# Minibinder variants against a DinB-like protein

The binder covered a surface of the target where a long, proline-rich loop ran beside histidine-bearing helices, a short glycine-rich turn and a loop carrying a tryptophan. The target was a DinB-like domain-containing protein from Bacillales, and the binder was a 65-residue minibinder with three helices. All structures and binding effects described here were computed, not measured.

Target sequence: MSESSLIAIYQNGLHKYSMEQLRSIPEPGVWSLGQMYDHVILTALDYLDQVENCSSANEEQSLGKTEAGEHILRQGGFPPIKIKLPNGPENSPSNTETKEELLRGFDLIIHRMEQWETKLDAINPNYKIQHGGFGWLNAREWFGLIDMHFRHHLRQKNELEQRL

Starting binder: MTDAERVAKELRERFSGDPKELLKFARIFLDDPDLGDQDDEEGIKKLLDNLVDAMYNYLAEQAKQ

This is the structural model for those sequences.
């Protein structure tokens, strides 16, 4: 599924939800649709920040990916697993964004992806930024995580929609 | 060691002493979060065990294909 098709799926959902549906928390310990959307947008923007950091690096990194990173990047997708966090406060995604604010987030993501996609081949592949779990990634690898993460959350999106 | 076993060992080594990075990495996979105390040492150990087990099972299942 192409990146524009994935983002369109998320955008189409936003056009259909009421604000009440967007912010509804189905039960304790489950995100609202709004929180899920905030999470996928912020994660994509974070990955784009790391692409930019790779492009502006001035020292090569000889270290590479972890074993986990090698498998995940080779597969081109995150495992379809659920991870439960321990009980406790964490920085939860915002549940106060409007549909317009979330749509502007996708517009920014699309704009930045279009700019970087044409530049990836020109960025030195030995300029890398460290990912905590996957190791040292170059710009092309960080950029590739964007679609992988959007694809990963489609199941969650469908499940939350079923509970509306 | 199998790929699943190597990755499991690697994840434990990378995250056992770094709960902030573990939480950041684990949030990539959040689909049904359980709200808990993030500073709880037992909760962090449980999170790491669950992450490692999930990744191990995924890679072990892929090796059968």
């Amino acid at each position: 599924m192409s990146e524009s098709s994935l983002i369109a799926i998320y955008q189409n959902g936003l056009h259909k939800y009421s604000m009440e549906q967007l912010r509804s928390i189905p039960e304790p310990g489950v995100w609202s649709l709004g929180q899920m959307y905030d999470h996928v947008i912020l994660t994509a923007l974070d990955y784009l920040d790391q692409v930019e950091n790779c492009s502006s690096a001035n020292e090569e990194q000889s270290l590479g990916k972890t074993e986990a990173g090698e498998h995940i990047l080779r597969q081109g997708g995150f495992p379809p697993i659920k991870i439960k966090l321990p009980n406790g406060p964490e920085n939860s995604p915002s549940n106060t964004e409007t549909k317009e604010e979330l749509l502007r987030g996708f517009d920014l993501i699309i704009h930045r992806m279009e700019q970087w996609e044409t530049k990836l081949d020109a960025i030195n592949p030995n300029y890398k930024i460290q990912h905590g779990g996957f190791g040292w990634l170059n710009a092309r690898e960080w950029f590739g995580l964007i679609d992988m993460h959007f694809r990963h959350h489609l199941r969650q999106k469908n499940e939350l929609e079923q509970r509306l | 060691m199998t790929d699943a076993e190597r990755v499991a060992k690697e994840l434990r080594e990378r995250f056992s002493g770094d709960p902030k990075e573990l939480l950041k990495f684990a949030r990539i996979f959040l689909d049904d979060p359980d709200l808990g105390d993030q500073d709880d040492e037992e909760g962090i150990k449980k999170l790491l065990d669950n992450l490692v087990d999930a990744m191990y099972n995924y890679l072990a299942e892929q090796a059968k294909q």

Each mutant carried one or two swaps in the binder and was compared with the template, meaning the best design up to that point.

## Glycine 36 to tyrosine

Carrying glycine 36 to tyrosine, the design was predicted to be a far weaker binder than the template. Gly36 sat in the loop between the binder's second and third helices and only grazed target Asn87. The mutant could not be placed reliably on the target and was dropped. The loop may have needed glycine's backbone freedom, or lacked room for a ring.

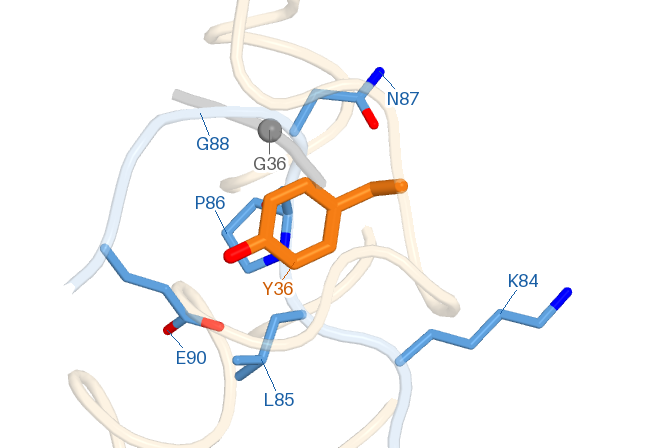
Glycine 36 to tyrosine, overlaid on the template's pose near target Lys84 to Gly88, with the old residue gray, the new one orange and the target's residues blue. Here and below, any dashes link polar atoms that lie close in one sampled model; the text counts only contacts that most of the models share.

## Isoleucine 44 to leucine

As a result of isoleucine 44 to leucine, predicted affinity was neither gained nor lost. Both isomers lay in the third helix and made only marginal contact with target Pro86, so their branching probably mattered little. The template kept Ile44.

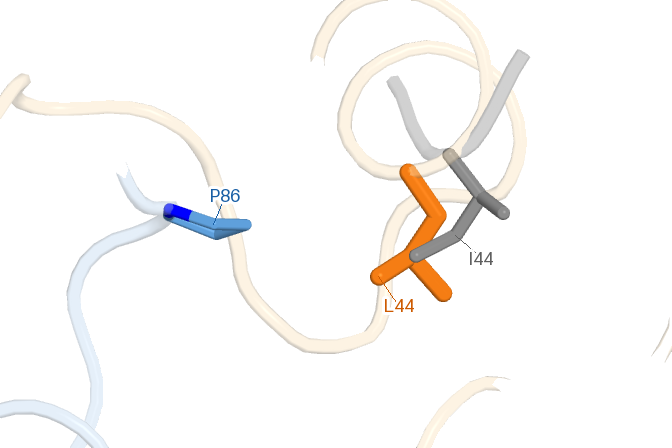
Isoleucine 44 to leucine beside target Pro86.

## Aspartate 32 to glycine

When introduced into this binder, aspartate 32 to glycine greatly improved modelled binding. In the binder's loop, Asp32 had merely brushed target Gly29, Val30, Ile83 and Lys84, whereas Gly32 formed a backbone-to-backbone hydrogen bond with target Leu85. Binder Leu23 and Ala26 also settled against that leucine, and binder Arg27 reached target Glu90, although binder Asp31 lost its salt bridge to target Arg155.

Glycine can adopt backbone angles that are costly for other residues, which plausibly let the two loops pair more closely. This mutant became the template.

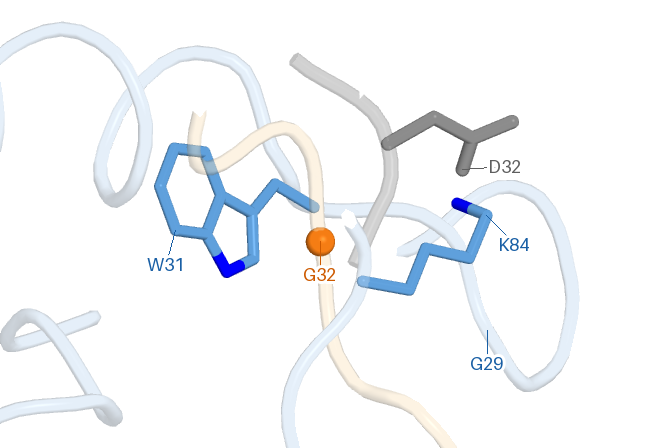
Aspartate 32 to glycine, with the old binder overlaid on the new pose near target Gly29, Trp31 and Lys84.

## Aspartate 31 to phenylalanine

Aspartate 31 to phenylalanine appeared in the prediction to impair binding. The new loop residue kept the contact with target Lys82 and the hydrogen bonds from its backbone to target Ile83 and Gln156, but could not replace the salt bridge to target Lys84. Added packing against Gln156 seemingly did not compensate, suggesting that an acid suited this lysine-flanked spot better than a ring. Asp31 stayed.

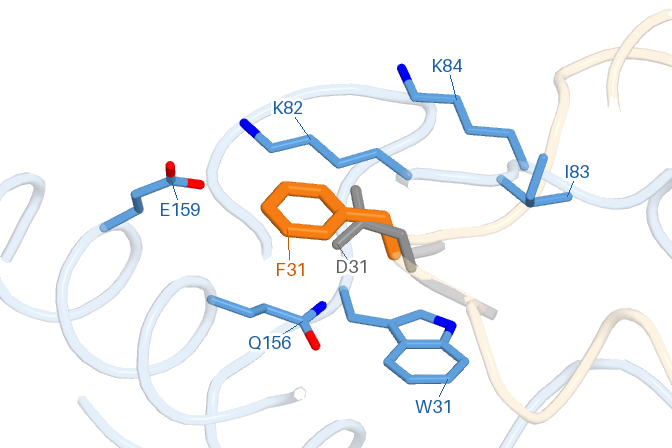
Aspartate 31 to phenylalanine among target Lys82, Ile83, Lys84 and Gln156.

## Phenylalanine 29 to serine and leucine 35 to phenylalanine

From what the model said, phenylalanine 29 to serine with leucine 35 to phenylalanine likely diminished binding severely. Phe29, at the end of the second helix, had nestled against target Pro79, Ile81 and Ile83 and paired its backbone with that of Ile83. Loop residue Leu35 had only skimmed target Pro28 and Gly29.

No dependable complex emerged, and the pair was discarded. Removing a large ring from a hydrophobic patch was a plausible cause, but neither swap was tested alone.

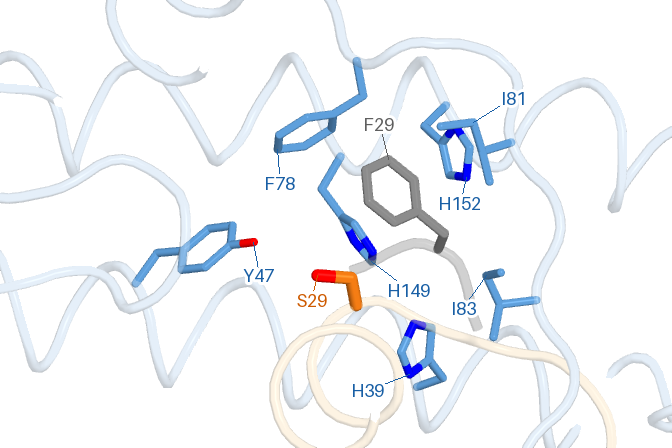
Phenylalanine 29 to serine, overlaid on the template's pose near target Phe78, Ile81, Ile83 and His149.

## Arginine 27 to glutamate and leucine 59 to methionine

With arginine 27 to glutamate and leucine 59 to methionine introduced, the computed verdict for binding was impairment. Arg27, in the second helix, had formed a salt bridge with target Glu90 and a hydrogen bond with target Asn91. Glu27 lost both and instead bonded through its backbone to target His39. In the third helix, Met59 rested on target His71 as leucine had.

Reversing a charge near a target acid may have been the cost, though the two swaps were not separated. Neither was kept.

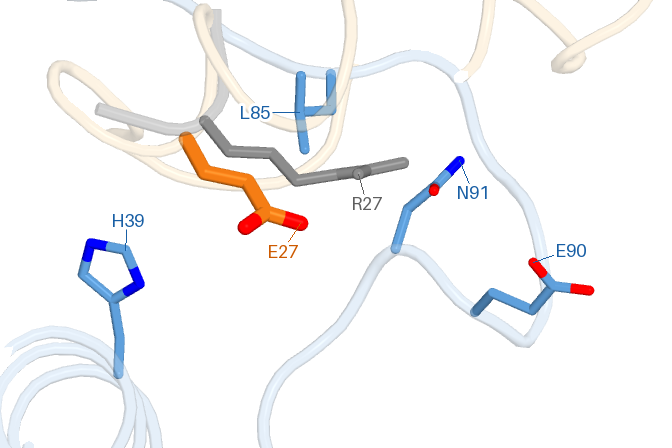
Arginine 27 to glutamate with target His39, Leu85, Glu90 and Asn91.

## Phenylalanine 15 to tyrosine

Carrying phenylalanine 15 to tyrosine, the design was expected to bind more weakly than the template. Phe15, in the first helix, had lain against target Gly132 and Gly133. Tyr15 exchanged that packing for a hydrogen bond to the Gly132 backbone, while binder Arg14 lost its own bond there. Glycines leave their backbone exposed for a ring to lie on, and the added hydroxyl perhaps disturbed that fit. Phe15 was retained.

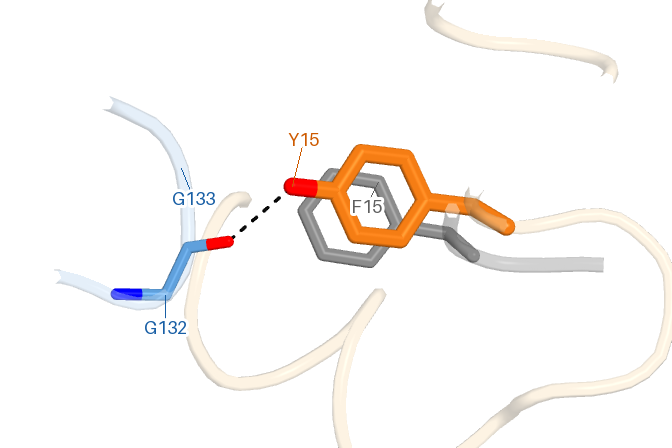
Phenylalanine 15 to tyrosine at target Gly132 and Gly133.

## Arginine 14 to glutamine and proline 33 to glutamate

As a result of arginine 14 to glutamine and proline 33 to glutamate, predicted affinity fell. Arg14, in the first helix, had leaned on target Thr66 and hydrogen-bonded to the backbone of target Gly132, and the shorter glutamine scarcely reached either. In the loop, Pro33 had rested on target Gly29 and Val30, while Glu33 made hydrogen bonds with target Gly29 and Asn87. Binder Asp31 lost its salt bridge to target Lys84.

The new bonds apparently failed to offset the loss of arginine's reach, proline's rigidity or both. The template was unchanged.

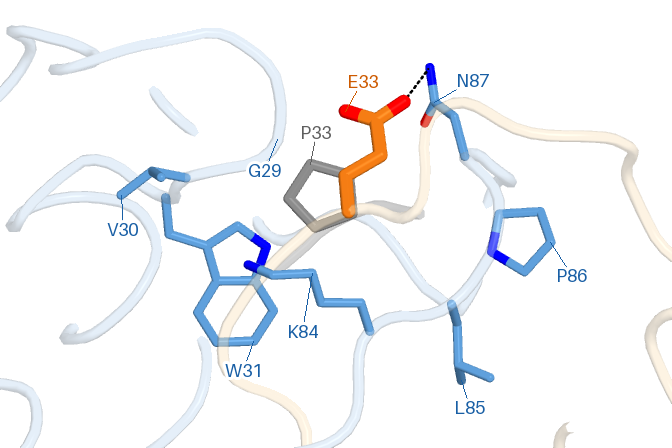
Proline 33 to glutamate near target Gly29, Val30, Lys84 and Asn87.

## Valine 7 to tyrosine and phenylalanine 29 to tyrosine

When introduced together, valine 7 to tyrosine and phenylalanine 29 to tyrosine sharply impaired modelled binding. Val7, in the first helix, had fitted against target Glu67 and Ala68, and Phe29 against the hydrophobic patch around target Ile81. The mutant's position on the target was too uncertain to assign contacts, and it was set aside. Excess bulk at position 7 or a hydroxyl in nonpolar surroundings at position 29 could each have been responsible.

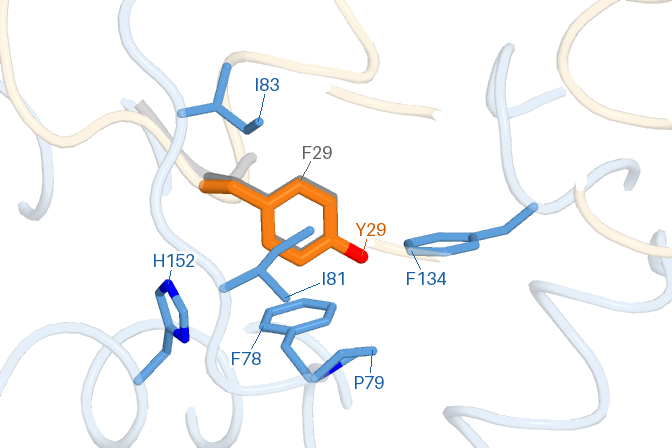
Phenylalanine 29 to tyrosine among target Phe78, Pro79, Ile81 and Ile83.

## Glutamate 21 to serine and leucine 47 to valine

Glutamate 21 to serine with leucine 47 to valine appeared to have no real effect on computed binding. Glu21, in the second helix, had hardly met target Gly132, and serine made no lasting contact. In the third helix, the shorter Val47 still touched target Leu85 but no longer reached target Ile83. The lost contacts seemed dispensable, but the pair offered no advantage and was not carried forward.

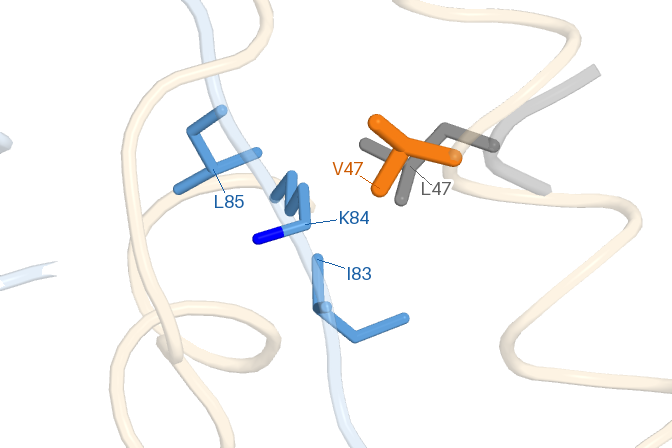
Leucine 47 to valine beside target Ile83, Lys84 and Leu85.

## Glycine 32 to aspartate and proline 33 to valine

According to the model, glycine 32 to aspartate with proline 33 to valine likely weakened binding by a wide margin. Gly32 had paired with the backbone of target Leu85, and Pro33 had covered target Gly29 and Val30. The mutant had no trustworthy bound structure and was rejected. Restoring aspartate undid a swap that had helped on its own, so it probably contributed, but the valine's share remained unknown.

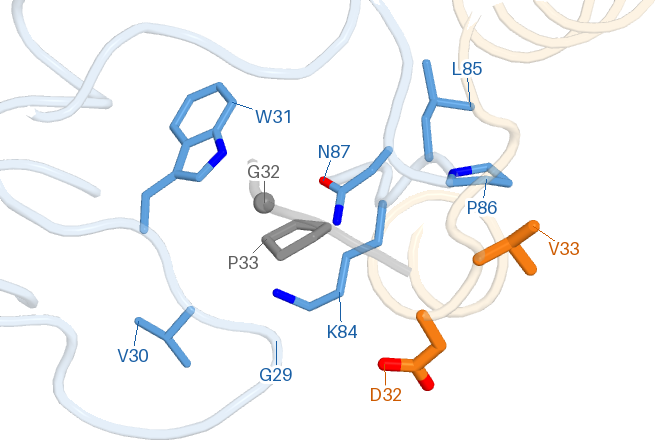
Glycine 32 to aspartate and proline 33 to valine, overlaid on the template's pose near target Gly29 to Trp31 and Lys84 to Asn87.

## Tyrosine 58 to lysine

Once tyrosine 58 to lysine was introduced, the predicted verdict was weaker binding. Tyr58, in the third helix, had spanned target Pro79 and Pro80. Lysine reached only Pro80, and binder Phe29 also lost touch with Pro79. Aromatic faces stack well on proline rings, and a flexible, charged chain was probably a poor substitute. Tyr58 stayed.

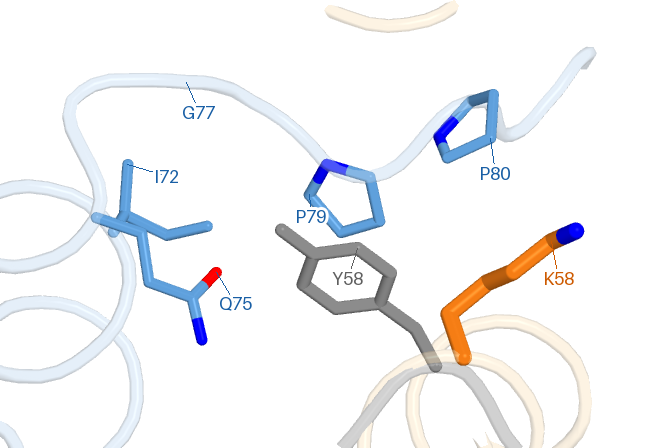
Tyrosine 58 to lysine near target Gln75, Pro79 and Pro80.

## Glutamine 38 to glutamate

Carrying glutamine 38 to glutamate, the design was predicted to bind much as the template did. Both loop residues lay against target Pro86, a contact that presumably depended on their similar shape more than on charge. Gln38 remained.

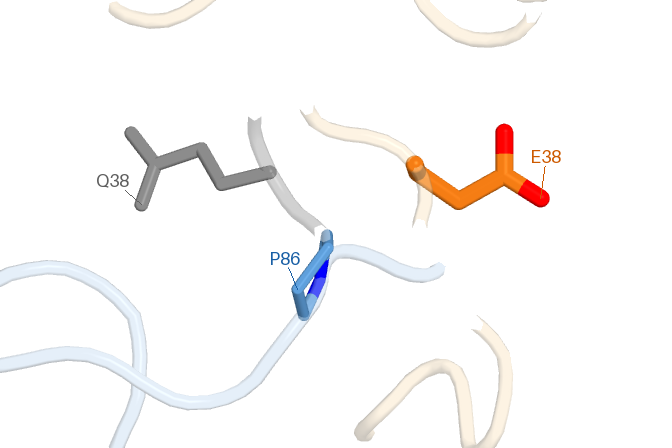
Glutamine 38 to glutamate, with the old binder overlaid on the new pose beside target Pro86.

## Aspartate 3 to glutamate

As a result of aspartate 3 to glutamate, computed affinity rose. Near the start of the first helix, Glu3 preserved aspartate's packing and hydrogen bond with target His71 and, being one carbon longer, added a salt bridge to target Arg74. It also came close to the like charge of target Glu67, and binder Asp31 lost its bridge to target Lys84. These mixed changes did not single out a cause for the gain. The mutant became the template.

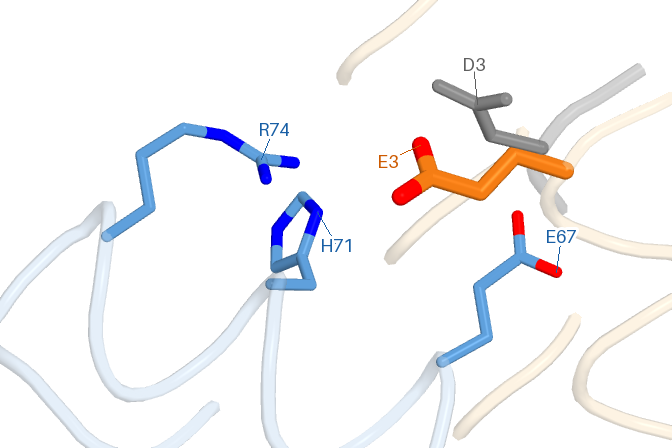
Aspartate 3 to glutamate with target Glu67, His71 and Arg74.

## Leucine 30 to alanine and aspartate 37 to valine

When introduced into the binder's loop, leucine 30 to alanine and aspartate 37 to valine improved predicted binding. Ala30 kept leucine's contacts with target Trp31 and Leu85 but gave up those with target Lys84 and Asn91. Asp37 had lacked a consistent partner, whereas Val37 lay against target Pro86 and hydrogen-bonded through its backbone to target Asn87. Binder Leu23 shifted from target Leu85 to Pro86.

Valine favors an extended backbone and may have lengthened the pairing between the loops, while alanine may have made room. Neither swap could be credited alone, and both entered the template.

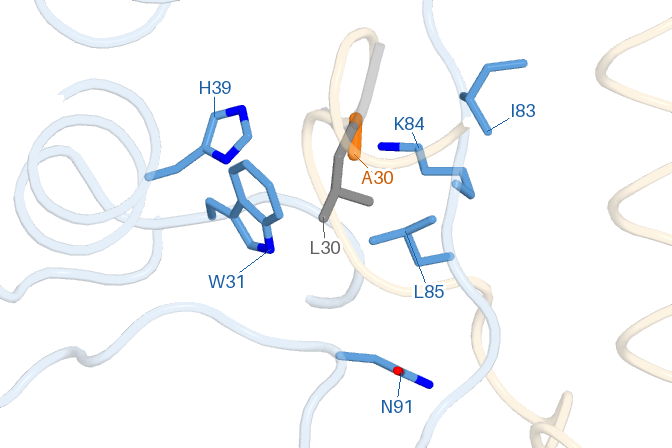
Leucine 30 to alanine among target Trp31, Lys84, Leu85 and Asn91.

## Glutamate 3 to proline

Glutamate 3 to proline appeared to leave modelled binding about the same. Pro3 gave up the hydrogen bond to target His71 and the salt bridge to target Arg74, and only grazed target Glu67. Those polar links therefore seemed inessential. Relief of the repulsion from Glu67, or proline's good fit in the first turn of a helix, may have balanced their loss. The template kept Glu3.

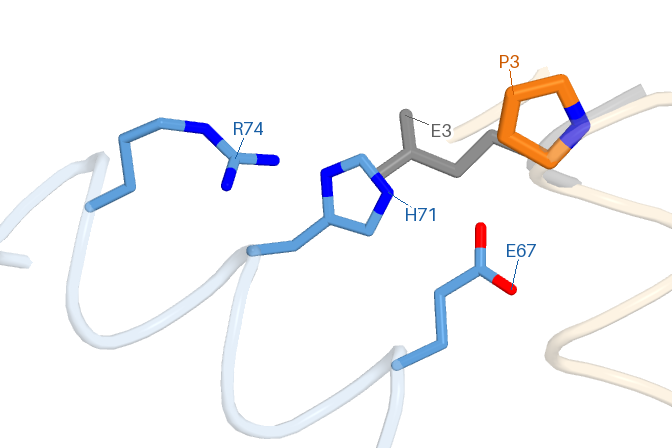
Glutamate 3 to proline near target Glu67, His71 and Arg74.

## The resulting design

The best design combined aspartate 3 to glutamate, leucine 30 to alanine, aspartate 32 to glycine and aspartate 37 to valine. It was predicted to bind far better than the starting binder, with a confidently modelled interface.

Final binder: MTEAERVAKELRERFSGDPKELLKFARIFADGPDLGVQDDEEGIKKLLDNLVDAMYNYLAEQAKQ

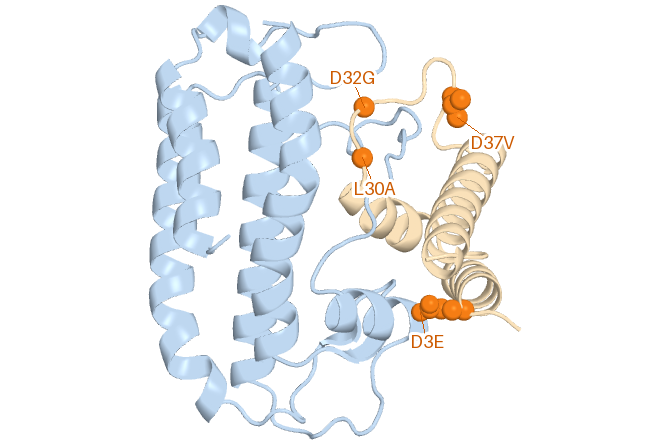
The whole final complex, with the target pale blue, the binder pale orange and the side chains that differ from the start as orange spheres.

## What the predictions favored for this target

The predictions favored a binder loop that paired its backbone with target Ile83, Leu85 and Asn87. Glycine at binder position 32 gave the clearest gain, and alanine at 30 with valine at 37 added to it. Aspartate was preferred to a ring at position 31, beside the target's lysines.

Around that loop, the favored binders set aromatic rings on nonpolar surfaces: Phe29 on target Pro79, Ile81 and Ile83, Tyr58 on target Pro79 and Pro80, and Phe15 on target Gly132 and Gly133. They also kept Val7, Arg14, Arg27 and Pro33, although these, like Phe29, were changed only in double mutants. Binder position 3 did better with glutamate than aspartate but also accepted proline, and positions 21, 38, 44 and 47 tolerated the modest swaps tried.

The predictions argued against bulk at binder position 36, aspartate at 32, a hydroxyl on the ring at 15 and lysine at 58. Less directly, they cautioned against polar groups at 29 and an acid at 27.